Engineer: The binder covers a helical stretch of pyridoxal kinase from Gammaproteobacteria, along with neighboring strands and loops. It is a nanobody, numbered sequentially rather than by an antibody scheme.

Target: MKNILAIQSHVVFGHAGNSAAEFPMRRLGANVWPLNTVQFSNHTQYGKWTGCVMPPSHLTEIVQGIADIWPVSALRRRT

Starting nanobody: QVQLVESGGGLVQAGGSLTLSCVASGRTDSITIAGWFRQAPGKEREFVAAILFIGDVTNYADSVKGRFTISRDDAKNTVYLQMNSLKPEETAVYYCAADAYYYDGGEPYDELYWGQGTQVTVSS

Predicted complex (target, then binder):
Amino acid sequence: MKNILAIQSHVVFGHAGNSAAEFPMRRLGANVWPLNTVQFSNHTQYGKWTGCVMPPSHLTEIVQGIADIWPVSALRRRT
Amino acid sequence: QVQLVESGGGLVQAGGSLTLSCVASGRTDSITIAGWFRQAPGKEREFVAAILFIGDVTNYADSVKGRFTISRDDAKNTVYLQMNSLKPEETAVYYCAADAYYYDGGEPYDELYWGQGTQVTVSS
């Protein structure tokens, strides 16, 4: 398992979703691309939190954006 | 760390079809995105098509949309370009490129690889 698009939540304080999973996956040799569904202060089990939920189209827009910019990057890096 | 070898180029009549192959070797599990570029004599290299390996999301140059299809076979470490309804102005050397992403426990980095190219000639 080498390349992983990790589609999970993100918390600034503590360990949930991508905030919890990225390091262990990288430790096992995975190339992790984190795609956060939310940016929250903390995991929701505290009962209170602040932050943003990403729009429903977020996943597809980001993935397409990577495919769209790559030609520009490749041509600039050509040697 | 990655080598790319294109094949499938040749001479074809206008309106014809051709399939290009790009076989990757080495650390092929590190490739995240690959694609095709082309360069006609006296012109700059230009983008043709790309495929992101995570999700097989594609991008095409406007000039080839609907006529060209990029695909891959992960088991064979091969990326394909199916070219249909070819035009004389598409005569060029076609290059495969692949971006590899490496993580060795330190800072991650990427590296871009190019094949040597395959000639496609489209006659009137």
């Amino acid at each position: 398992m080498k390349n992983i698009l990790a589609i999970q939540s993100h918390v600034v304080f503590g360990h949930a979703g991508n905030s919890a999973a990225e390091f262990p996956m990288r430790r096992l040799g995975a190339n992790v691309w984190p795609l956060n569904t939310v940016q929250f202060s903390n995991h929701t089990q505290y009962g209170k939190w602040t932050g943003c939920v990403m729009p429903p189209s977020h996943l597809t827009e980001i993935v397409q954006g990577i495919a769209d910019i790559w030609p520009v990057s490749a041509l600039r890096r050509r040697t | 760390q990655v080598q790319l070898v294109e094949s499938g180029g040749g001479l074809v009549q206008a309106g014809g079809s051709l399939t290009l192959s790009c076989v990757a070797s080495g650390r092929t599990d590190s490739i995240t995105i690959a694609g095709w570029f082309r360069q006609a004599p006296g012109k700059e290299r230009e983008f043709v098509a790309a495929i992101l390996f995570i999700g097989d999301v594609t991008n095409y140059a406007d000039s080839v949309k609907g006529r060209f299809t990029i695909s891959r076979d992960d088991a064979k470490n091969t990326v394909y370009l199916q070219m249909n309804s070819l035009k004389p102005e598409e005569t060029a050397v076609y290059y495969c490129a692949a971006d590899a992403y490496y993580y060795d426990g330190g800072e991650p980095y990427d590296e871009l690889y190019w094949g040597q190219g395959t000639q496609v000639t489209v006659s009137s």

Analyst: All structures and outcomes here are computed, not measured in experiments.

Engineer: What does S30G+T32S do in CDR1? S30 grazes target N3, and T32 rests on target N3 and W33.

Analyst: Predicted affinity is about level, so the starting design remains the baseline. G30 brushes target M1 and N3, and S32 keeps W33. The threonine methyl seems dispensable.

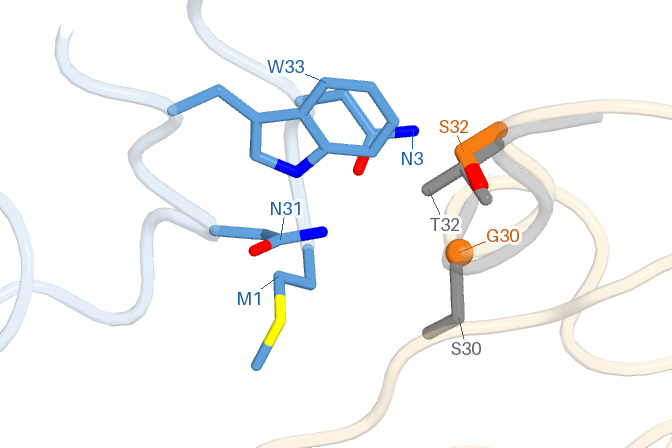
T32S+S30G near target M1, N3, N31 and W33, with old side chains gray, new ones orange and target residues blue. Each close-up shows one of several predicted models, with close polar atoms joined by dashes; the text counts only contacts that most of the models share.

Engineer: And I31Q+Y101K? I31 skims target N3, while Y101 in CDR3 lies against target N31.

Analyst: The mutant is comparable by the score, and the baseline stays. Q31 gains a backbone hydrogen bond to N3 and K101 still meets N31, while binder D110 loses its salt bridge to target R77. The changes may offset each other.

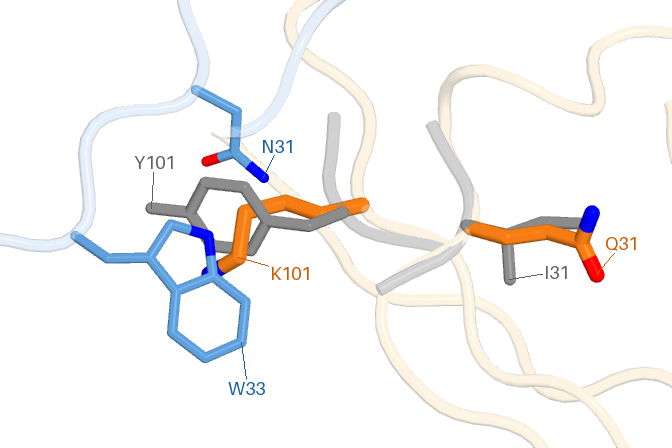
Y101K+I31Q beside target N31 and W33.

Engineer: What about S30L+G35S+L52K+Y101R? S30 and G35 lightly touch target N3 and W70, respectively. L52 in CDR2 contacts target I66, and Y101 target N31.

Analyst: Predicted affinity falls sharply, and the swaps are dropped. No reliable binding arrangement emerges. Putting a charged lysine against hydrophobic I66 is one possible cause.

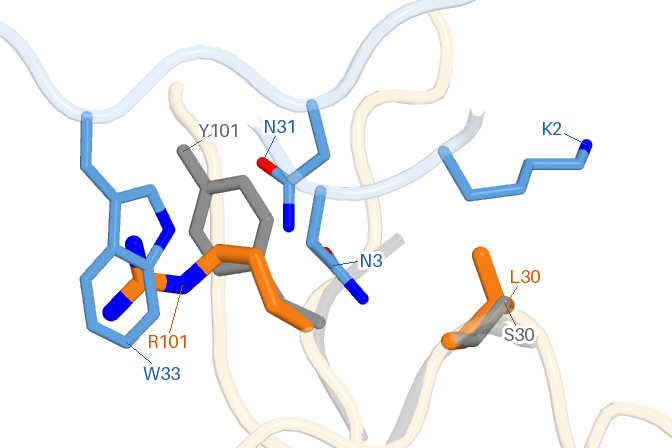
Y101R+S30L overlaid on the baseline pose, near target K2, N3, N31 and W33.

Engineer: How does T32S+V57T fare? T32 meets target N3 and W33, and V57 in CDR2 sits on target V63 and Q64.

Analyst: It is expected to be a stronger binder and becomes the baseline. S32 only grazes the target, and T57 keeps valine's partners. Binder I33, L52 and I54 gain packing on target W33, A67 and I4, respectively, though the D110 salt bridge goes. Threonine may suit a partly polar site beside Q64, but neither swap is tested alone.

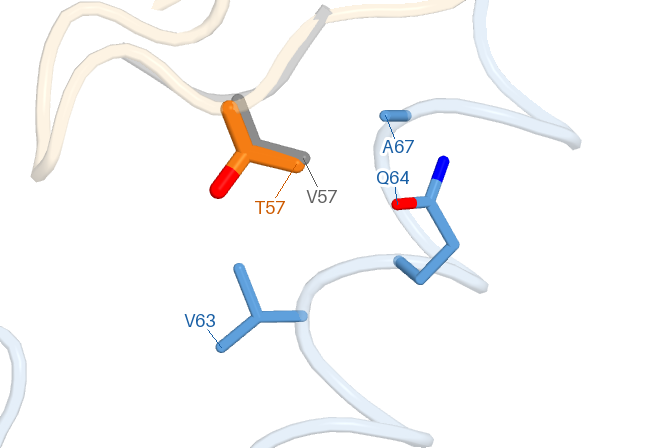
V57T beside target V63, Q64 and A67.

Engineer: Consider D29S+D110L. D29 now brushes target K2 and N3, and D110 brushes target R77.

Analyst: Predicted affinity is lower, so the baseline holds. S29 hydrogen-bonds to the target M1 backbone and L110 stays marginal, while binder Y101 loses its hold on target A30. Removing acids near positive K2 and R77 may cost some attraction.

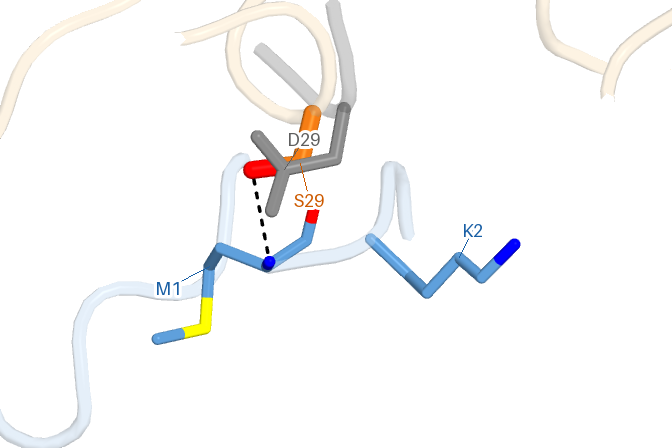
D29S beside target M1 and K2.

Engineer: What of A34F+Y101D? A34 skims target W70. Y101 contacts target A30 and N31 and hydrogen-bonds to the A30 backbone.

Analyst: Predicted affinity hardly moves, and neither swap is kept. F34 still only skims W70, and D101 hydrogen-bonds to N31. Position 101 apparently can do without a ring.

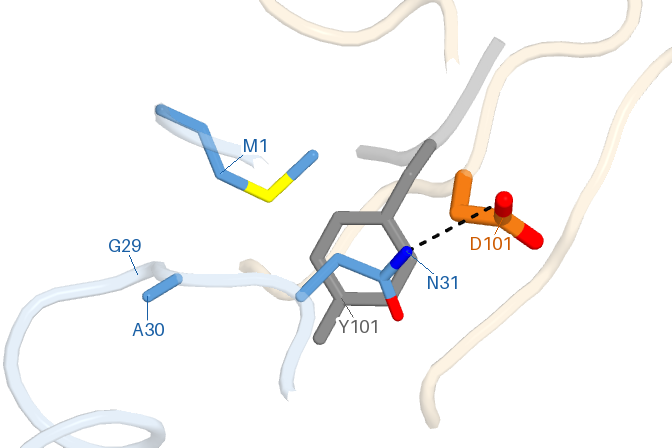
Y101D near target M1, G29, A30 and N31.

Engineer: Take S32K+L52S+N59Y+Y101L. On the target, S32 grazes N3, N31 and W33, L52 covers W33, I66 and A67, N59 hydrogen-bonds to the A67 backbone, and Y101 meets A30 and N31.

Analyst: This mutant is far inferior by the score and is discarded. The model cannot place it with confidence. Losing leucine's packing or asparagine's hydrogen bond could each contribute.

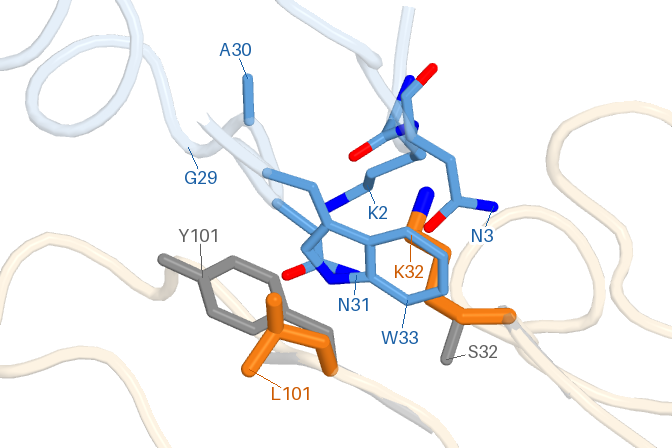
Y101L+S32K overlaid on the baseline pose, near target K2, N3, N31 and W33.

Engineer: And A34S+I54T+Y102F+Y103D? A34 skims target W70, and I54 spans target N3, I4, L5 and W33. Y102 has no lasting partner, while Y103 hydrogen-bonds to target R27 and rests on it and target G29.

Analyst: Predicted affinity rises, and all these swaps enter the baseline. S34 remains marginal, T54 keeps only L5, F102 brushes target M1 and D103 lies against it. Binder S32 regains packing on W33. With several contacts lost, the contact pattern does not readily explain the gain.

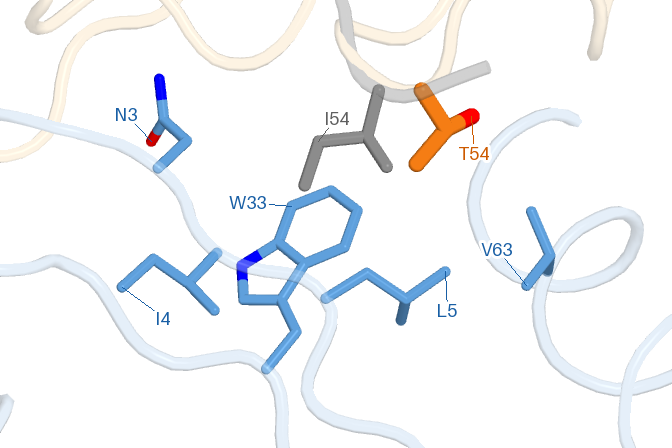
I54T beside target N3, I4, L5, W33 and V63.

Engineer: What happens with S30D+S34R+L52K+N59E? S30 now hydrogen-bonds to the target M1 backbone, and S34 skims target W70. L52 covers target V63, I66 and A67, and N59 bonds to the A67 backbone.

Analyst: A much weaker binder is expected, so the baseline stands. No dependable pose is found. Lysine probably suits that hydrophobic patch poorly, and glutamate cannot donate asparagine's hydrogen bond, though the other new charges may matter too.

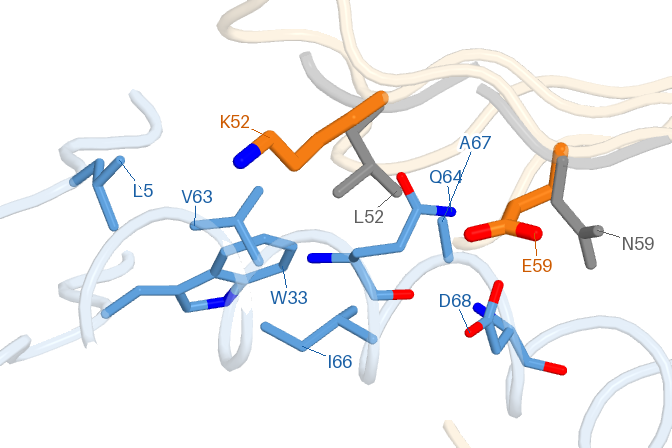
L52K+N59E overlaid on the baseline pose, near target V63, I66, A67 and D68.

Engineer: How about D29S+S32I+T54I+T57P? D29 makes a backbone hydrogen bond to target N3. S32 meets target W33, T54 target L5, and T57 target V63 and Q64.

Analyst: Predicted affinity drops steeply, and nothing is carried forward. S29 adds a bond to target M1, I32 keeps W33, I54 reaches it too, and P57 adds target A67. However, binder I33 loses W33 and L52 loses A67. Proline's rigidity or the added bulk may disturb neighboring packing.

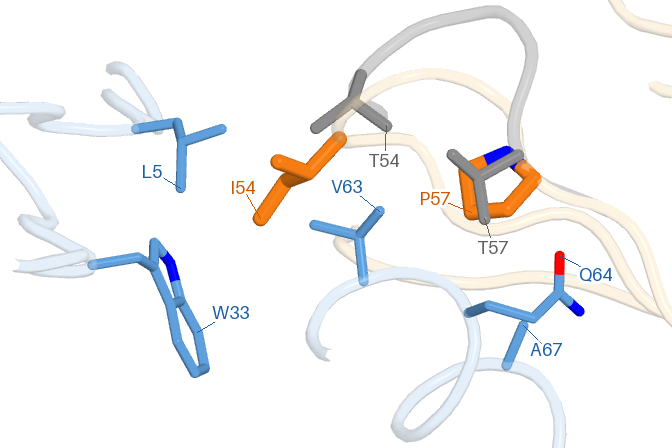
T57P+T54I near target L5, W33, V63, Q64 and A67.

Engineer: What does S30T+E107H do? S30 hydrogen-bonds to the target M1 backbone, and E107 in CDR3 has no regular partner.

Analyst: It is superior by the score and takes over as the baseline. T30 gives up the M1 bonds and just brushes target N3, while H107 makes no lasting contact. These contacts do not account for the improvement.

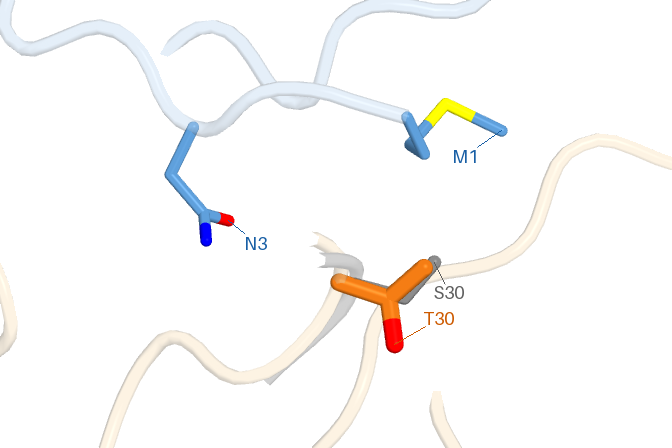
S30T beside target M1 and N3.

Engineer: And L52W+N59D? L52 lies on target V63, I66 and A67, and N59 bonds to the A67 backbone.

Analyst: Predicted affinity is far lower, leaving the baseline in place. The mutant finds no convincing position on the target. Tryptophan may be too large, and aspartate lacks the donor that a backbone carbonyl needs.

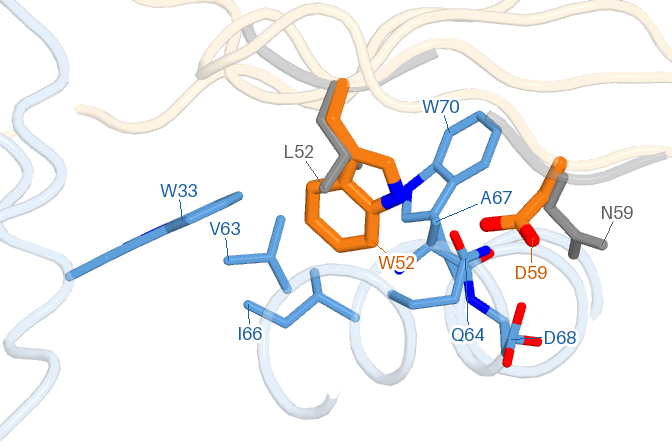
L52W+N59D overlaid on the baseline pose, near target V63, I66, A67, D68 and W70.

Engineer: Consider D29E+F53A. D29 has its backbone bond to target N3, and F53 in CDR2 now covers target N3, I4, L5 and W33.

Analyst: The mutant is greatly inferior by the score and is set aside. E29 keeps the N3 bond and adds target M1, but A53 loses steady contact. Binder L52 also slips off target I66, and T54 off L5. The missing ring likely leaves the strand surface uncovered.

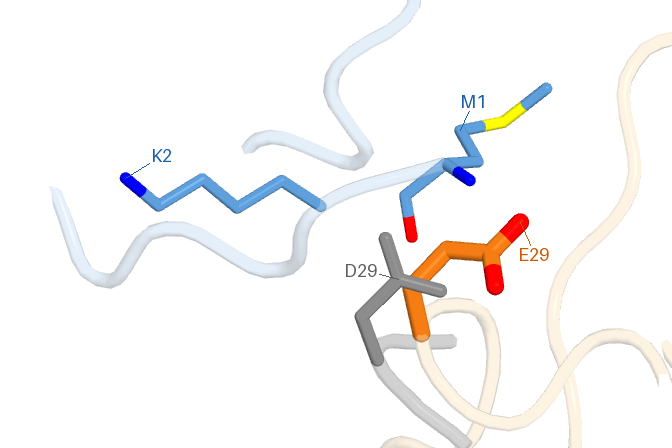
D29E beside target M1 and K2.

Engineer: What about I31T+L112Q? I31 makes a backbone bond to target N3, and L112 in CDR3 rests on target A74 and R77.

Analyst: It is expected to be a far weaker binder, so the baseline is unchanged. T31 keeps its bond, and Q112 keeps both partners while bonding to the A74 backbone. The D110 salt bridge returns, but binder L52 loses target I66. The new polar contacts may not repay the lost hydrophobic burial.

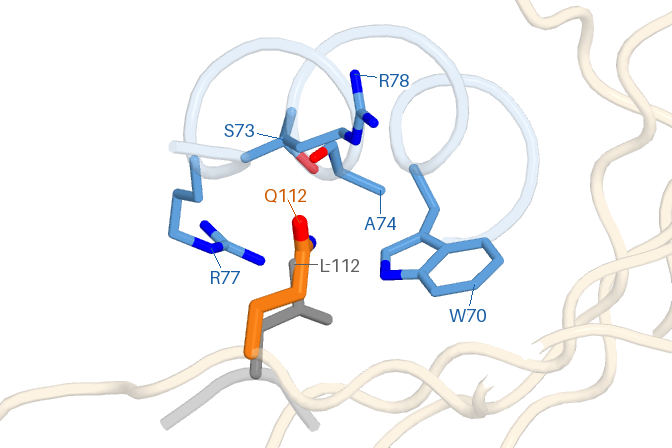
L112Q near target W70, S73, A74, R77 and R78.

Engineer: How does I31Q+F53Q fare? I31 bonds to target N3, and F53 spreads over target N3, I4, L5 and W33.

Analyst: Predicted affinity falls a long way, and both swaps are dropped. Q31 only grazes N3, and Q53 loses steady contact. Binder D29 loses its N3 bond, and T54 loses L5. Since I31Q appears earlier in a neutral mutant, losing the ring is the likelier cause.

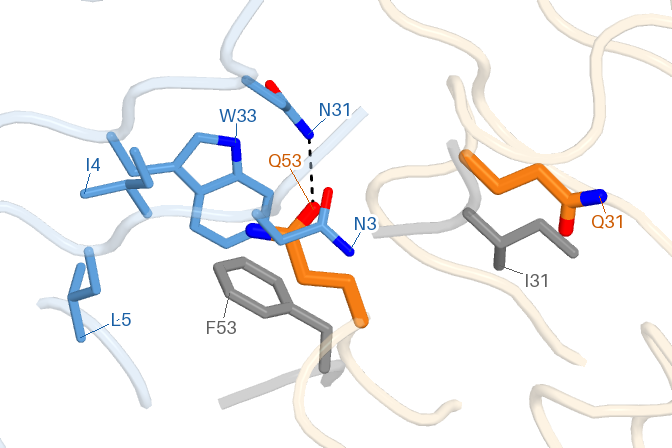
F53Q+I31Q near target N3, I4, L5, N31 and W33.

Engineer: And D29S+G35D? D29 has its backbone bond to target N3, and G35 lightly touches target W70.

Analyst: Predicted affinity is much lower, and the baseline stays. No trustworthy complex results. Other D29S mutants keep a pose, whereas the G35S mutant also loses it, suggesting little room for a side chain at 35.

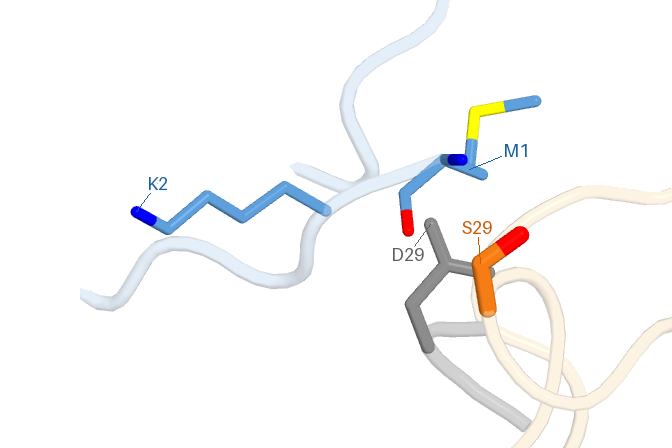
D29S overlaid on the baseline pose, beside target M1 and K2.

Engineer: What of A50M+A97V? A50 in CDR2 and A97 in CDR3 both sit against target W70.

Analyst: A far weaker binder is expected, and neither swap is kept. Both larger residues still meet W70, and M50 reaches target A67. Yet binder D29 loses its N3 bond, L52 loses A67, and F53 loses target I4. Extra bulk around W70 may push the partners out of register.

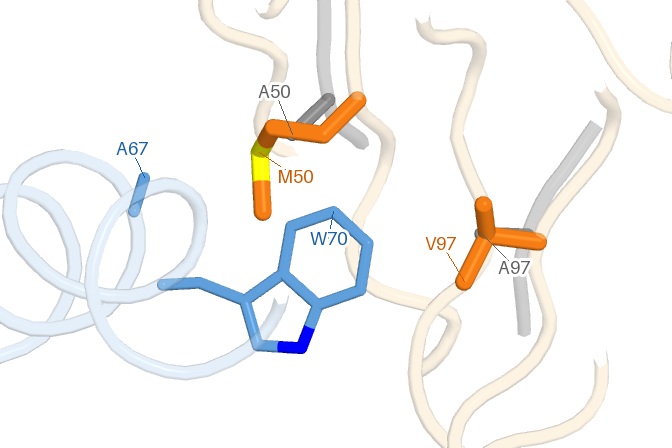
A50M+A97V beside target A67 and W70.

Engineer: Which design is best overall?

Analyst: The one carrying S30T+T32S+A34S+I54T+V57T+Y102F+Y103D+E107H. Its predicted affinity is far higher than the starting design's, and its interface is modelled with confidence.

Final nanobody: QVQLVESGGGLVQAGGSLTLSCVASGRTDTISISGWFRQAPGKEREFVAAILFTGDTTNYADSVKGRFTISRDDAKNTVYLQMNSLKPEETAVYYCAADAYFDDGGHPYDELYWGQGTQVTVSS

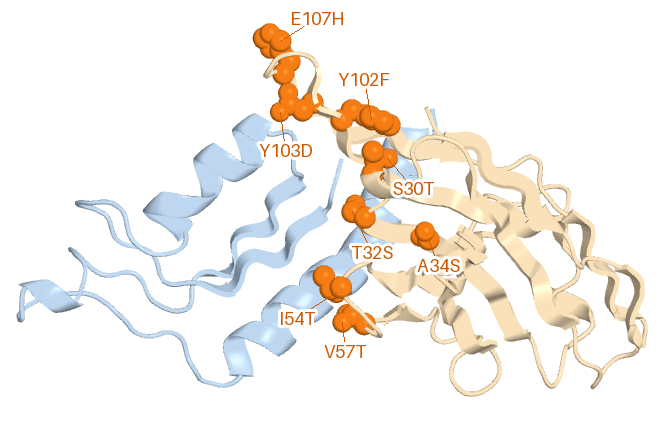
The whole final complex, target pale blue and binder pale orange, with side chains that differ from the start as orange spheres.

Engineer: So what does this target want from a binder?

Analyst: The predictions favor a snug, largely hydrophobic seat for target W70, formed by binder I33, F37 and small alanines at 50 and 97, with glycine nearby at 35. Binder D99 hydrogen-bonds to W70 and pairs with target R77, while framework F47 and W114 cover target P71 and R78. Of these, only 35, 50 and 97 are varied here.

They also favor an aromatic ring at binder 53 over target N3, I4, L5 and W33, leucine at 52 on target V63, I66 and A67, a hydrogen-bond donor like asparagine at 59, and a nonpolar residue at 112 against target A74. Small polar residues fit at binder 32, 54 and 57, and 101 is fairly tolerant.

Because the swaps come in groups, individual roles are inferred. The predictions argue against crowding W70, putting charge or bulk at 52, removing the ring at 53, and trading hydrophobic packing for extra polar contacts.